Engineer: The target is the B5 domain of the phenylalanine-tRNA ligase beta subunit from Escherichia coli O157:H7: PKRATITLRRSKLDRLIGHHIADEQVTDILRRLGCEVTEGKDEWQAVAPSWRFDMEIEEDLVEEVARVYGYNNIPD

The starting design is an antibody Fv: VH: QVQLQQWGAGLLKPSETLSLTCAVYGGSVSSYLWSWIRQPPGKGLEWIGEINPSGSTNYNPSLKSRVTMSVDTSKNQFSLKVSSVTAADTAVYFCARGGSLLVGSSVWGKGTTVTVSS VL: QSVLTQPPSASGTPGQRVSISCSGSSSNIGRNFVWWYQQLPGTAPKLLIFANNKRPSGVPDRFSGSKSGTSASLAISGLRSEDEADYYCAADDDSSDTLVFGTGTKVTVL

In silico complex, binder last:
Amino acid sequence: PKRATITLRRSKLDRLIGHHIADEQVTDILRRLGCEVTEGKDEWQAVAPSWRFDMEIEEDLVEEVARVYGYNNIPD
Amino acid sequence: QVQLQQWGAGLLKPSETLSLTCAVYGGSVSSYLWSWIRQPPGKGLEWIGEINPSGSTNYNPSLKSRVTMSVDTSKNQFSLKVSSVTAADTAVYFCARGGSLLVGSSVWGKGTTVTVSS
Amino acid sequence: QSVLTQPPSASGTPGQRVSISCSGSSSNIGRNFVWWYQQLPGTAPKLLIFANNKRPSGVPDRFSGSKSGTSASLAISGLRSEDEADYYCAADDDSSDTLVFGTGTKVTVL
């Protein structure tokens, strides 16, 4: 099975989430989603689990980060 | 609910500096990315820029040389300055927490009409 | 100047379906989420659709969004008089690292 490698850019994440999430928190979320994560200066490289057919592009990863982050941290 | 109240001088002469302030109620200025958007009379929306509470900014390239945004966490406010204004800067200016994947909603100030006339 | 292009106007009678196109490029709509805003006369814009096709709470399901390639579309089914407003699409643009709005569409209910 094909495993997607996704580049997640910090500037994109900040804009789409509307909130800055600390680097270590992003990395933790990605790993909890089952991704193999390499940290860069302004980005993450994430290899999605082979069974996550819904995780193929950056947009998918941002949605998942937002979902996990939101469960724990949504301001009202 | 987060609510935004904005203010600033509405009548300017060319070459002056536009200065607008937006106060955040029902939430913390440190919790969100904040934006300024303007709308010239009878025209569409133009994104001016955004500021992360950590101080990181991102500005519309057409305005970047004249725009400064800031956050004052002690007052729970964020601000916009546009230097060297001309008649082309006449618009209604909105502060906003734009839509995001976290909230699925947006919050906008009521707008400040800024007129630049000679 | 990179902008998202919308028709300047659209109209329909009550009950009809109206669609508004939003045309961009590979650097914006082609790679990034599309947002839609409704602006009633004399008011600030309100988020109508987020992340291409999702509706915020309180937005009726007769509003729907879609995206294909470098274009997006907002559809209003069951058109009502209160839908008379200006509508704007928006998307991040990767080439300039900015948010860009569409040119706007005035919807008139006949």
């Amino acid at each position: 099975p094909k495993r997607a490698t996704i580049t997640l850019r910090r500037s994109k994440l900040d804009r789409l989430i509307g909130h800055h999430i600390a680097d270590e928190q992003v990395t933790d979320i990605l790993r909890r989603l089952g991704c193999e994560v390499t940290e860069g200066k302004d980005e993450w490289q994430a290899v999605a689990p082979s069974w996550r057919f819904d995780m193929e592009i950056e947009e998918d990863l941002v949605e998942e980060v937002a979902r996990v982050y939101g469960y724990n941290n949504i301001p009202d | 609910q987060v609510q935004l109240q904005q203010w600033g001088a509405g009548l300017l002469k060319p070459s002056e500096t536009l200065s607008l302030t937006c106060a955040v109620y029902g939430g913390s200025v440190s919790s969100y990315l904040w934006s300024w958007i303007r709308q010239p009379p009878g025209k569409g929306l133009e994104w001016i820029g955004e500021i992360n509470p950590s101080g990181s900014t991102n500005y519309n390239p057409s305005l970047k040389s004249r725009v400064t945004m800031s956050v004052d966490t002690s007052k729970n406010q964020f601000s916009l300055k546009v230097s060297s204004v001309t008649a082309a800067d006449t618009a209604v200016y909105f502060c906003a927490r734009g839509g995001s994947l976290l909230v699925g909603s947006s919050v906008w100030g009521k707008g400040t009409t800024v007129t630049v006339s000679s | 100047q990179s902008v998202l292009t919308q028709p300047p106007s659209a109209s329909g009678t009550p009950g009809q379906r109206v669609s508004i196109s939003c045309s961009g490029s590979s650097s914006n709509i082609g790679r990034n989420f599309v947002w839609w805003y409704q602006q009633l006369p004399g008011t600030a814009p309100k988020l109508l659709i987020f992340a291409n096709n999702k509706r915020p709470s309180g937005v009726p399901d007769r509003f729907s969004g879609s995206k294909s390639g470098t274009s997006a579309s907002l559809a209003i089914s069951g058109l009502r008089s209160e839908d008379e407003a200006d509508y704007y699409c928006a998307a991040d643009d990767d080439s300039s690292d900015t948010l860009v709005f569409g040119t706007g569409t005035k919807v008139t209910v006949l």

How does it sit?

Analyst: All structures here are predicted, and the binding outcomes are computed from their interfaces, not measured. Numbering is sequential along each chain, with binder residues marked VH or VL.

In CDR-H3, VH L101 and L102 lie against a largely nonpolar patch including target L16, I17, A66 and Y69. VH L33 and L101 form backbone hydrogen bonds with target G18 and L16, respectively. VH E50 and VL D92, D94 and D97 face a basic cluster, target R9, K12 and R15, while VL F33 rests on target L16, E59 and E63.

Engineer: The first mutant changes N to G at VL position 32 and D to N at VL position 94. The asparagine hydrogen-bonds to target K12 and E59, and the aspartate forms salt bridges with target R9 and K12. What happens?

Analyst: Predicted affinity rises, and this becomes the parent sequence for further edits. VL G32 only grazes target E59, while VL N94 hydrogen-bonds to target E58, E59 and, through its backbone, R9. A neutral amide may suit these mixed charges, but neither edit can be credited separately.

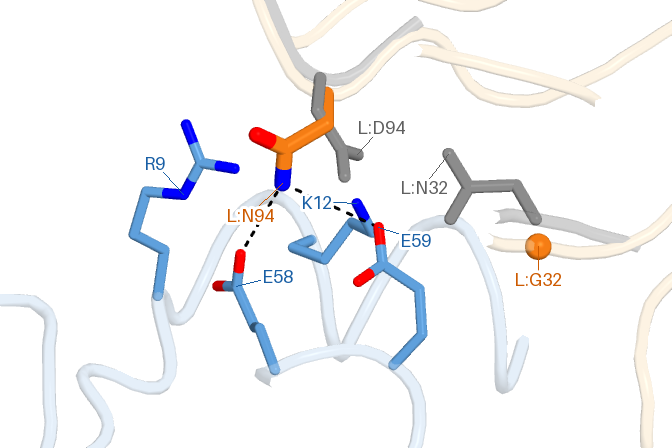
VL D94N and N32G near target R9, K12, E58 and E59, with the old binder overlaid on the new pose, old side chains gray, new ones orange and target residues blue. These views use one predicted model apiece and draw its polar contacts as dashes; some don't hold up in repeat predictions, and the text doesn't count them.

Engineer: VH Y32 leans on target H19. What about Y to D at position 32?

Analyst: Predicted binding is unchanged, so the parent sequence stays. The aspartate hydrogen-bonds to target H19, but VH L33 loses its backbone bond to target G18, perhaps cancelling any gain.

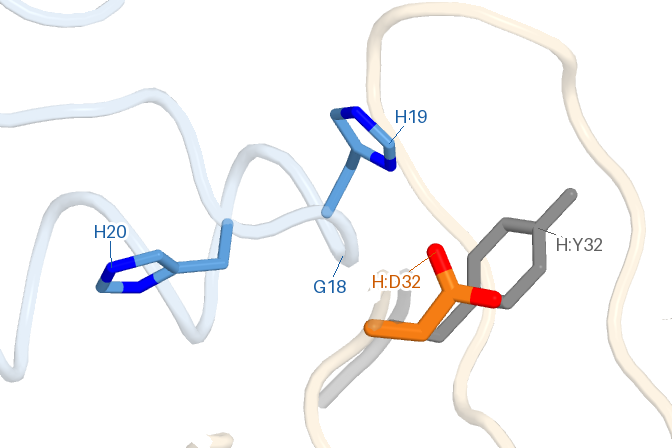
VH Y32D beside target G18, H19 and H20.

Engineer: And E to Y at VH position 50, where the glutamate forms a salt bridge with target R15?

Analyst: Computed binding holds about level, and the edit is dropped. The tyrosine still lies against target R15 and hydrogen-bonds to the backbone of target S11, which may compensate for the missing charge.

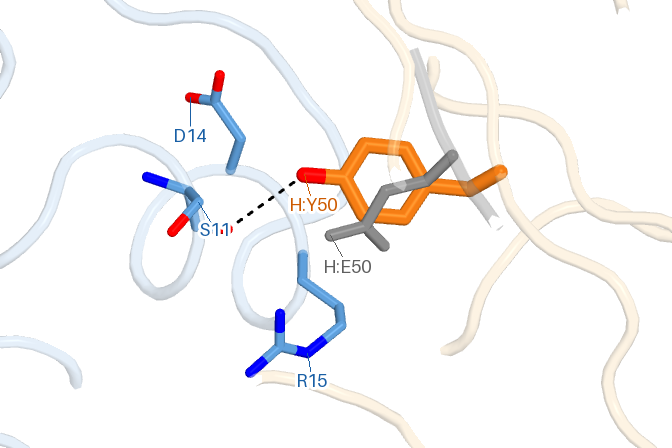
VH E50Y with target S11, D14 and R15.

Engineer: VL D92 pairs with target K12 and R15, touches target L16 and sits near the like charge of target E59. What does D to K at position 92 do?

Analyst: Predicted affinity falls sharply, so the aspartate stays. No reliable pose emerges, leaving no new contacts to read. Repulsion from target K12 and R15 plausibly contributes.

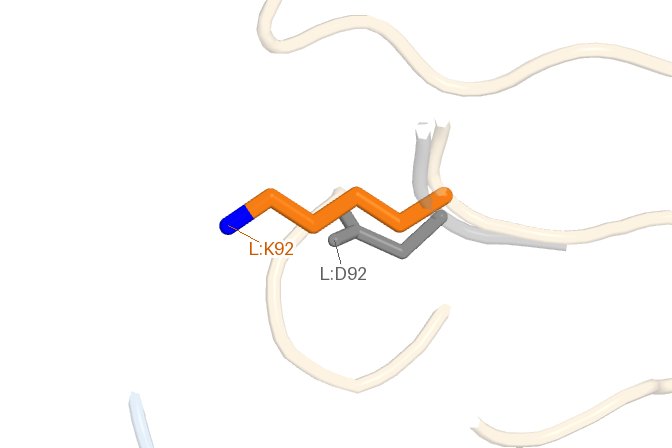
VL D92K, with the old binder overlaid on the new pose and no target residue near enough to draw.

Engineer: Next come S to I at VH position 100 and L to Y at VL position 99. The serine hydrogen-bonds to the backbone of target I17, and the leucine just brushes target R15.

Analyst: Predicted binding is essentially unchanged, and neither is kept. The pose shifts, and VH I100 has no stable contact. VL Y99 bonds to the backbone of target R15 and lies against target R15 and L16. A gain at one site may mask a loss at the other.

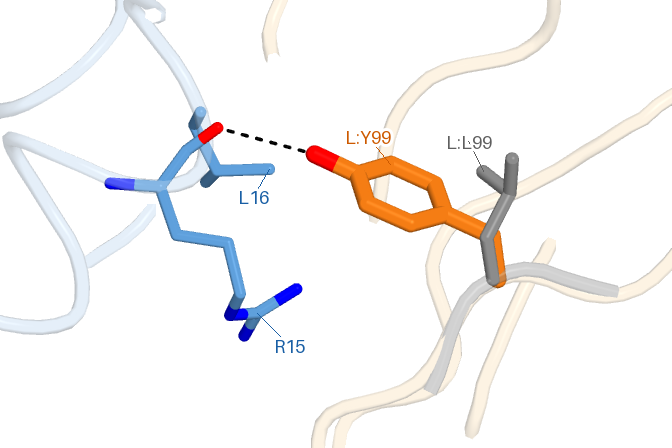
VL L99Y near target R15 and L16, with the old binder overlaid on the new pose.

Engineer: What about D to T at VL position 97? The aspartate touches target R9, hydrogen-bonds to target S11, and holds target R15 by a salt bridge and a backbone bond.

Analyst: That edit is expected to reduce affinity and is set aside. The threonine only skims these residues, and VH E50 also loses its salt bridge to target R15. The short, branched side chain probably cannot sustain this polar network.

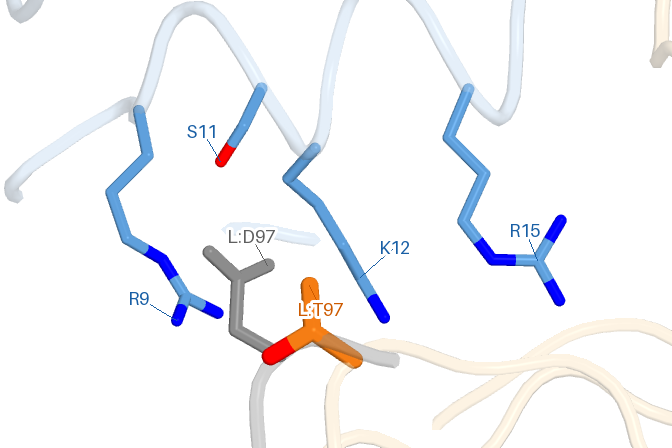
VL D97T among target R9, S11, K12 and R15.

Engineer: Another mutant combines L to V at VH position 102 with R to Y at VL position 31. The leucine contacts target I17, A66 and Y69; the arginine touches target I57 and pairs with target E59.

Analyst: Computed binding goes down, and both are discarded. The valine meets target Y71 and I74 instead, while the tyrosine bonds to target R9 and E58 and rests against target K12. Losing the leucine's fit, the salt bridge or both could be responsible.

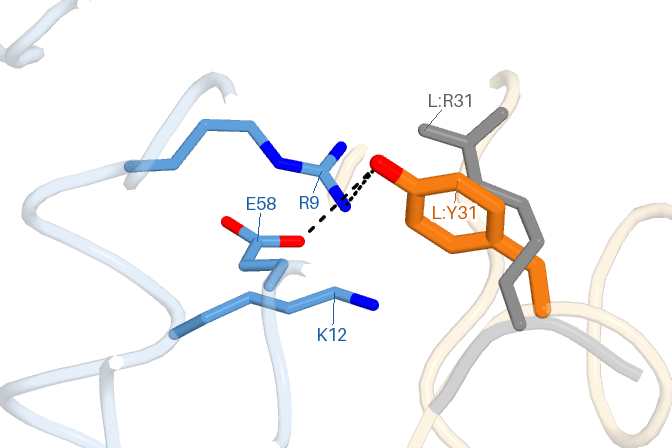
VL R31Y near target R9, K12 and E58, with the old binder overlaid on the new pose.

Engineer: VH S31 hardly reaches target G18, H19 and H20. How does S to E at position 31 fare?

Analyst: Predicted binding is slightly improved, and the edit joins the parent sequence. VH E31 makes a backbone hydrogen bond to target H19, so the benefit may reflect loop positioning more than charge.

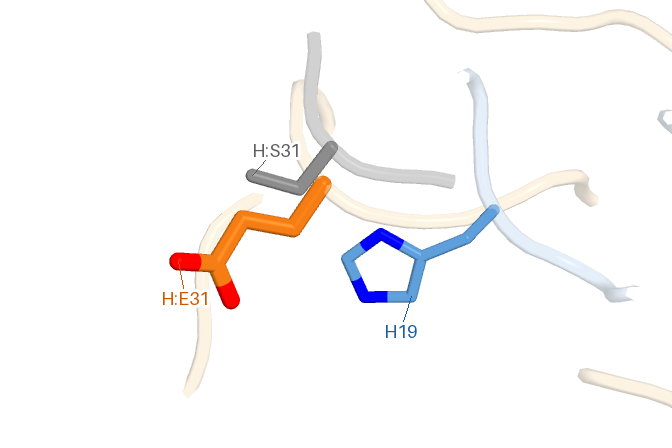
VH S31E beside target H19.

Engineer: VL D92 now pairs with target K12 and touches target L16. What follows from D to W at position 92?

Analyst: Predicted affinity falls, and the parent sequence stands. The tryptophan lies against target R15 and L16, but the salt bridge disappears, as does the backbone bond between VH L33 and target G18. Extra bulk apparently cannot replace those polar interactions.

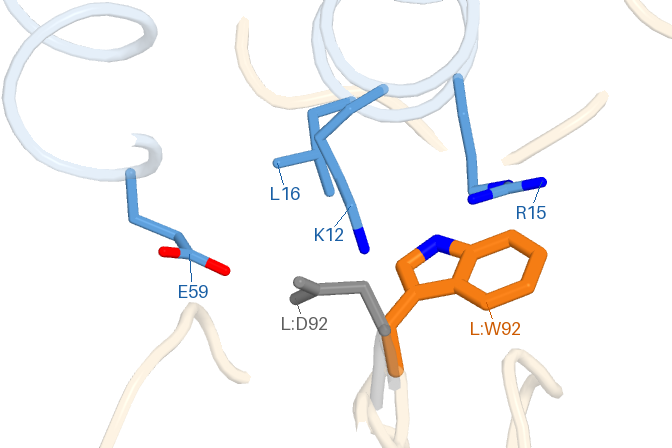
VL D92W with target K12, R15, L16 and E59.

Engineer: And Y to H at VH position 32, where the ring rests on target H19?

Analyst: There is little change in computed binding, so tyrosine remains. The histidine merely grazes target G18, while VH L33 gains contact with target R15. As with aspartate here, the tyrosine's packing seems dispensable.

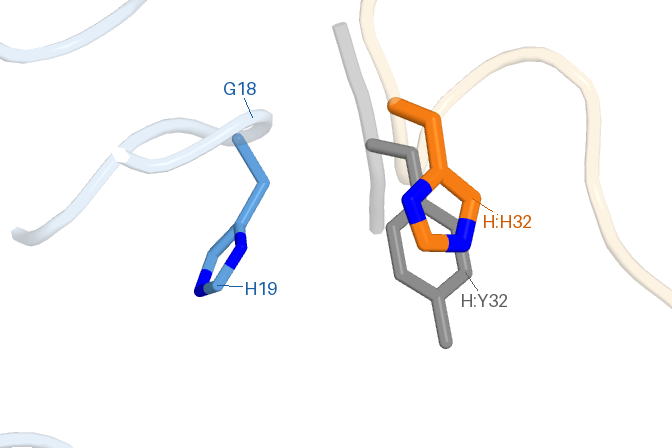
VH Y32H near target G18 and H19.

Engineer: Now take E to N at VH position 31 with D to Y at VL position 92. The glutamate has its backbone bond to target H19, and the aspartate its contacts with target K12 and L16.

Analyst: Together they are expected to reduce affinity greatly, and neither carries forward. The pose is too uncertain to interpret. Earlier mutants cast suspicion on losing VL D92, though the VH edit may contribute.

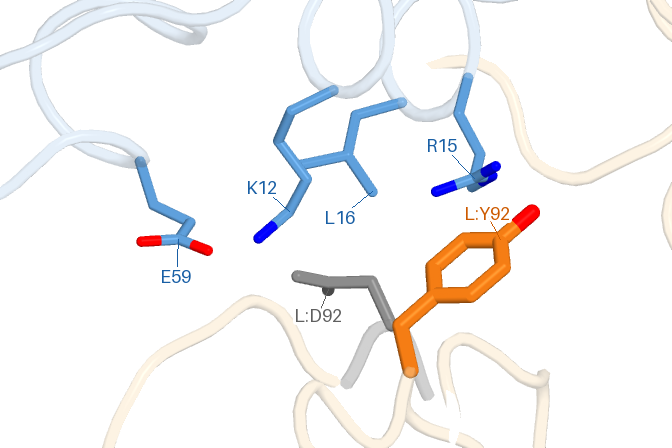
VL D92Y with target K12, R15, L16 and E59.

Engineer: VH E50 and VL D97 both form salt bridges with target R15. What about E to G at VH position 50 plus D to N at VL position 97?

Analyst: Predicted affinity stays about the same, and the parent sequence is retained. The glycine makes no lasting contact, but the asparagine hydrogen-bonds to target S11 and R15, and VH W47 now touches that arginine. Set beside the threonine mutant, this suggests hydrogen bonding matters more than charge at VL position 97.

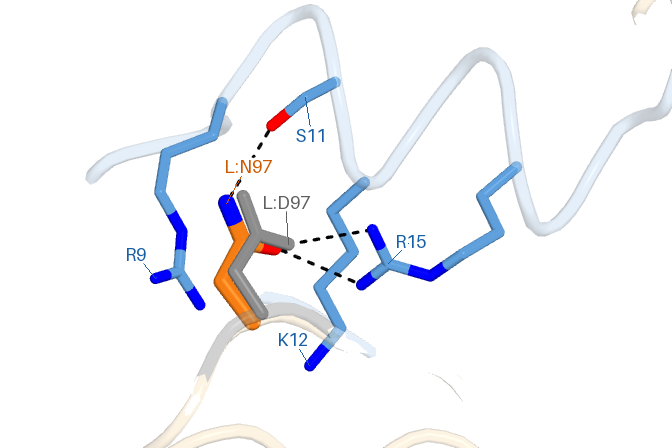
VL D97N among target R9, S11, K12 and R15.

Engineer: VL L99 still only brushes target R15. What does L to D at position 99 give?

Analyst: Computed binding goes up slightly, making this the parent sequence. VL D99 forms a salt bridge with target R15 while VL D97 loses its own, a trade that may explain the small gain.

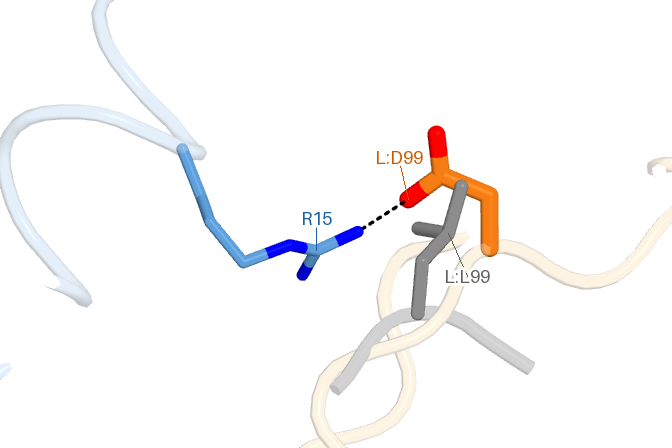
VL L99D beside target R15.

Engineer: Then G to F at VH position 98 comes with D to Y at VL position 99. The glycine has no regular target contact, and the aspartate has that salt bridge.

Analyst: The pair is expected to enhance affinity slightly, and both enter the parent sequence. VL Y99 bonds to the backbone of target R15 and lies against target L16, while VL D97 regains its salt bridge to target R15. The two VL residues may now complement each other. VH F98 makes no consistent contact, so the interface does not explain any part it plays.

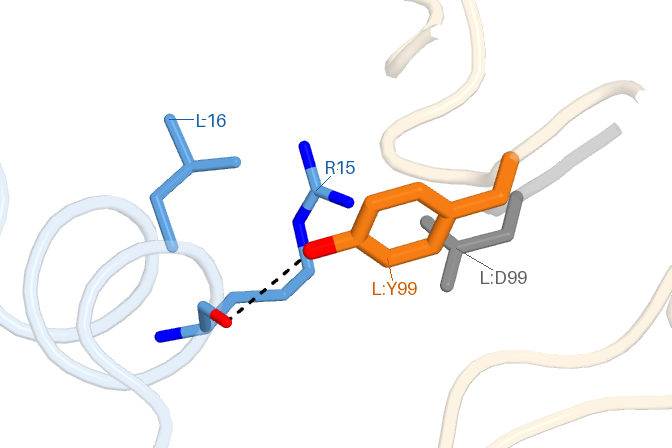
VL D99Y with target R15 and L16.

Engineer: What about Y to L at VL position 99 alone, replacing the ring that meets target R15 and L16?

Analyst: Predicted binding is reduced, so tyrosine stays. The leucine touches target R15 without the hydrogen bond or the contact with target L16, and VH L33 loses its hold on target G18. This favors tyrosine over leucine in this background, probably because it both packs and bonds.

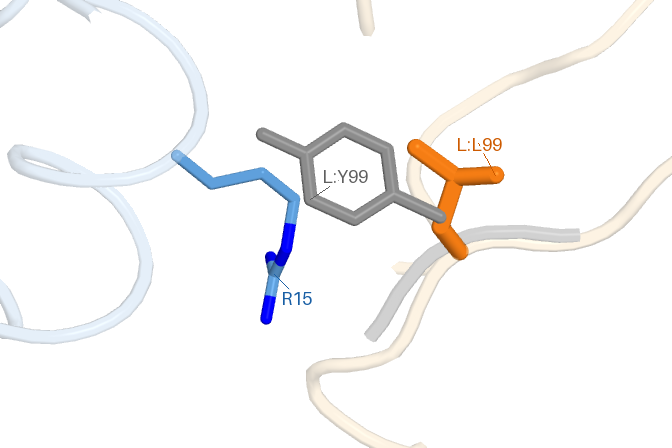
VL Y99L near target R15, with the old binder overlaid on the new pose.

Engineer: Which design is best overall?

Analyst: The one carrying VH S31E and G98F with VL N32G, D94N and L99Y: VH: QVQLQQWGAGLLKPSETLSLTCAVYGGSVSEYLWSWIRQPPGKGLEWIGEINPSGSTNYNPSLKSRVTMSVDTSKNQFSLKVSSVTAADTAVYFCARFGSLLVGSSVWGKGTTVTVSS VL: QSVLTQPPSASGTPGQRVSISCSGSSSNIGRGFVWWYQQLPGTAPKLLIFANNKRPSGVPDRFSGSKSGTSASLAISGLRSEDEADYYCAADDNSSDTYVFGTGTKVTVL

Its predicted binding is greatly improved over the start, with moderate confidence in the modelled interface.

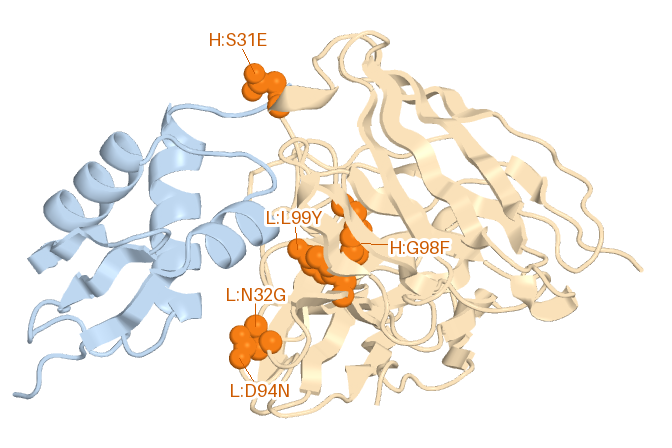
The final complex, with the target pale blue, the binder pale orange and side chains that differ from the start as orange spheres.

Engineer: What does this target want from a binder?

Analyst: The predictions favor nonpolar packing beside a polar network. VH L101, VH L102 and VL F33 cover the patch around target L16 and I17, and VH L33 bonds to the backbone of target G18, although none was edited alone. Facing the basic cluster, they favor aspartate at VL position 92, an aspartate or possibly asparagine at VL position 97, and tyrosine at VL position 99. VL G32 and N94 are favored as a pair, and VH E31 slightly, while VH positions 32 and 50 tolerate the alternatives tried.

They argue against lysine or large aromatics at VL position 92, threonine at VL position 97, and shortening VH L102 while replacing VL R31, which pairs with target E59.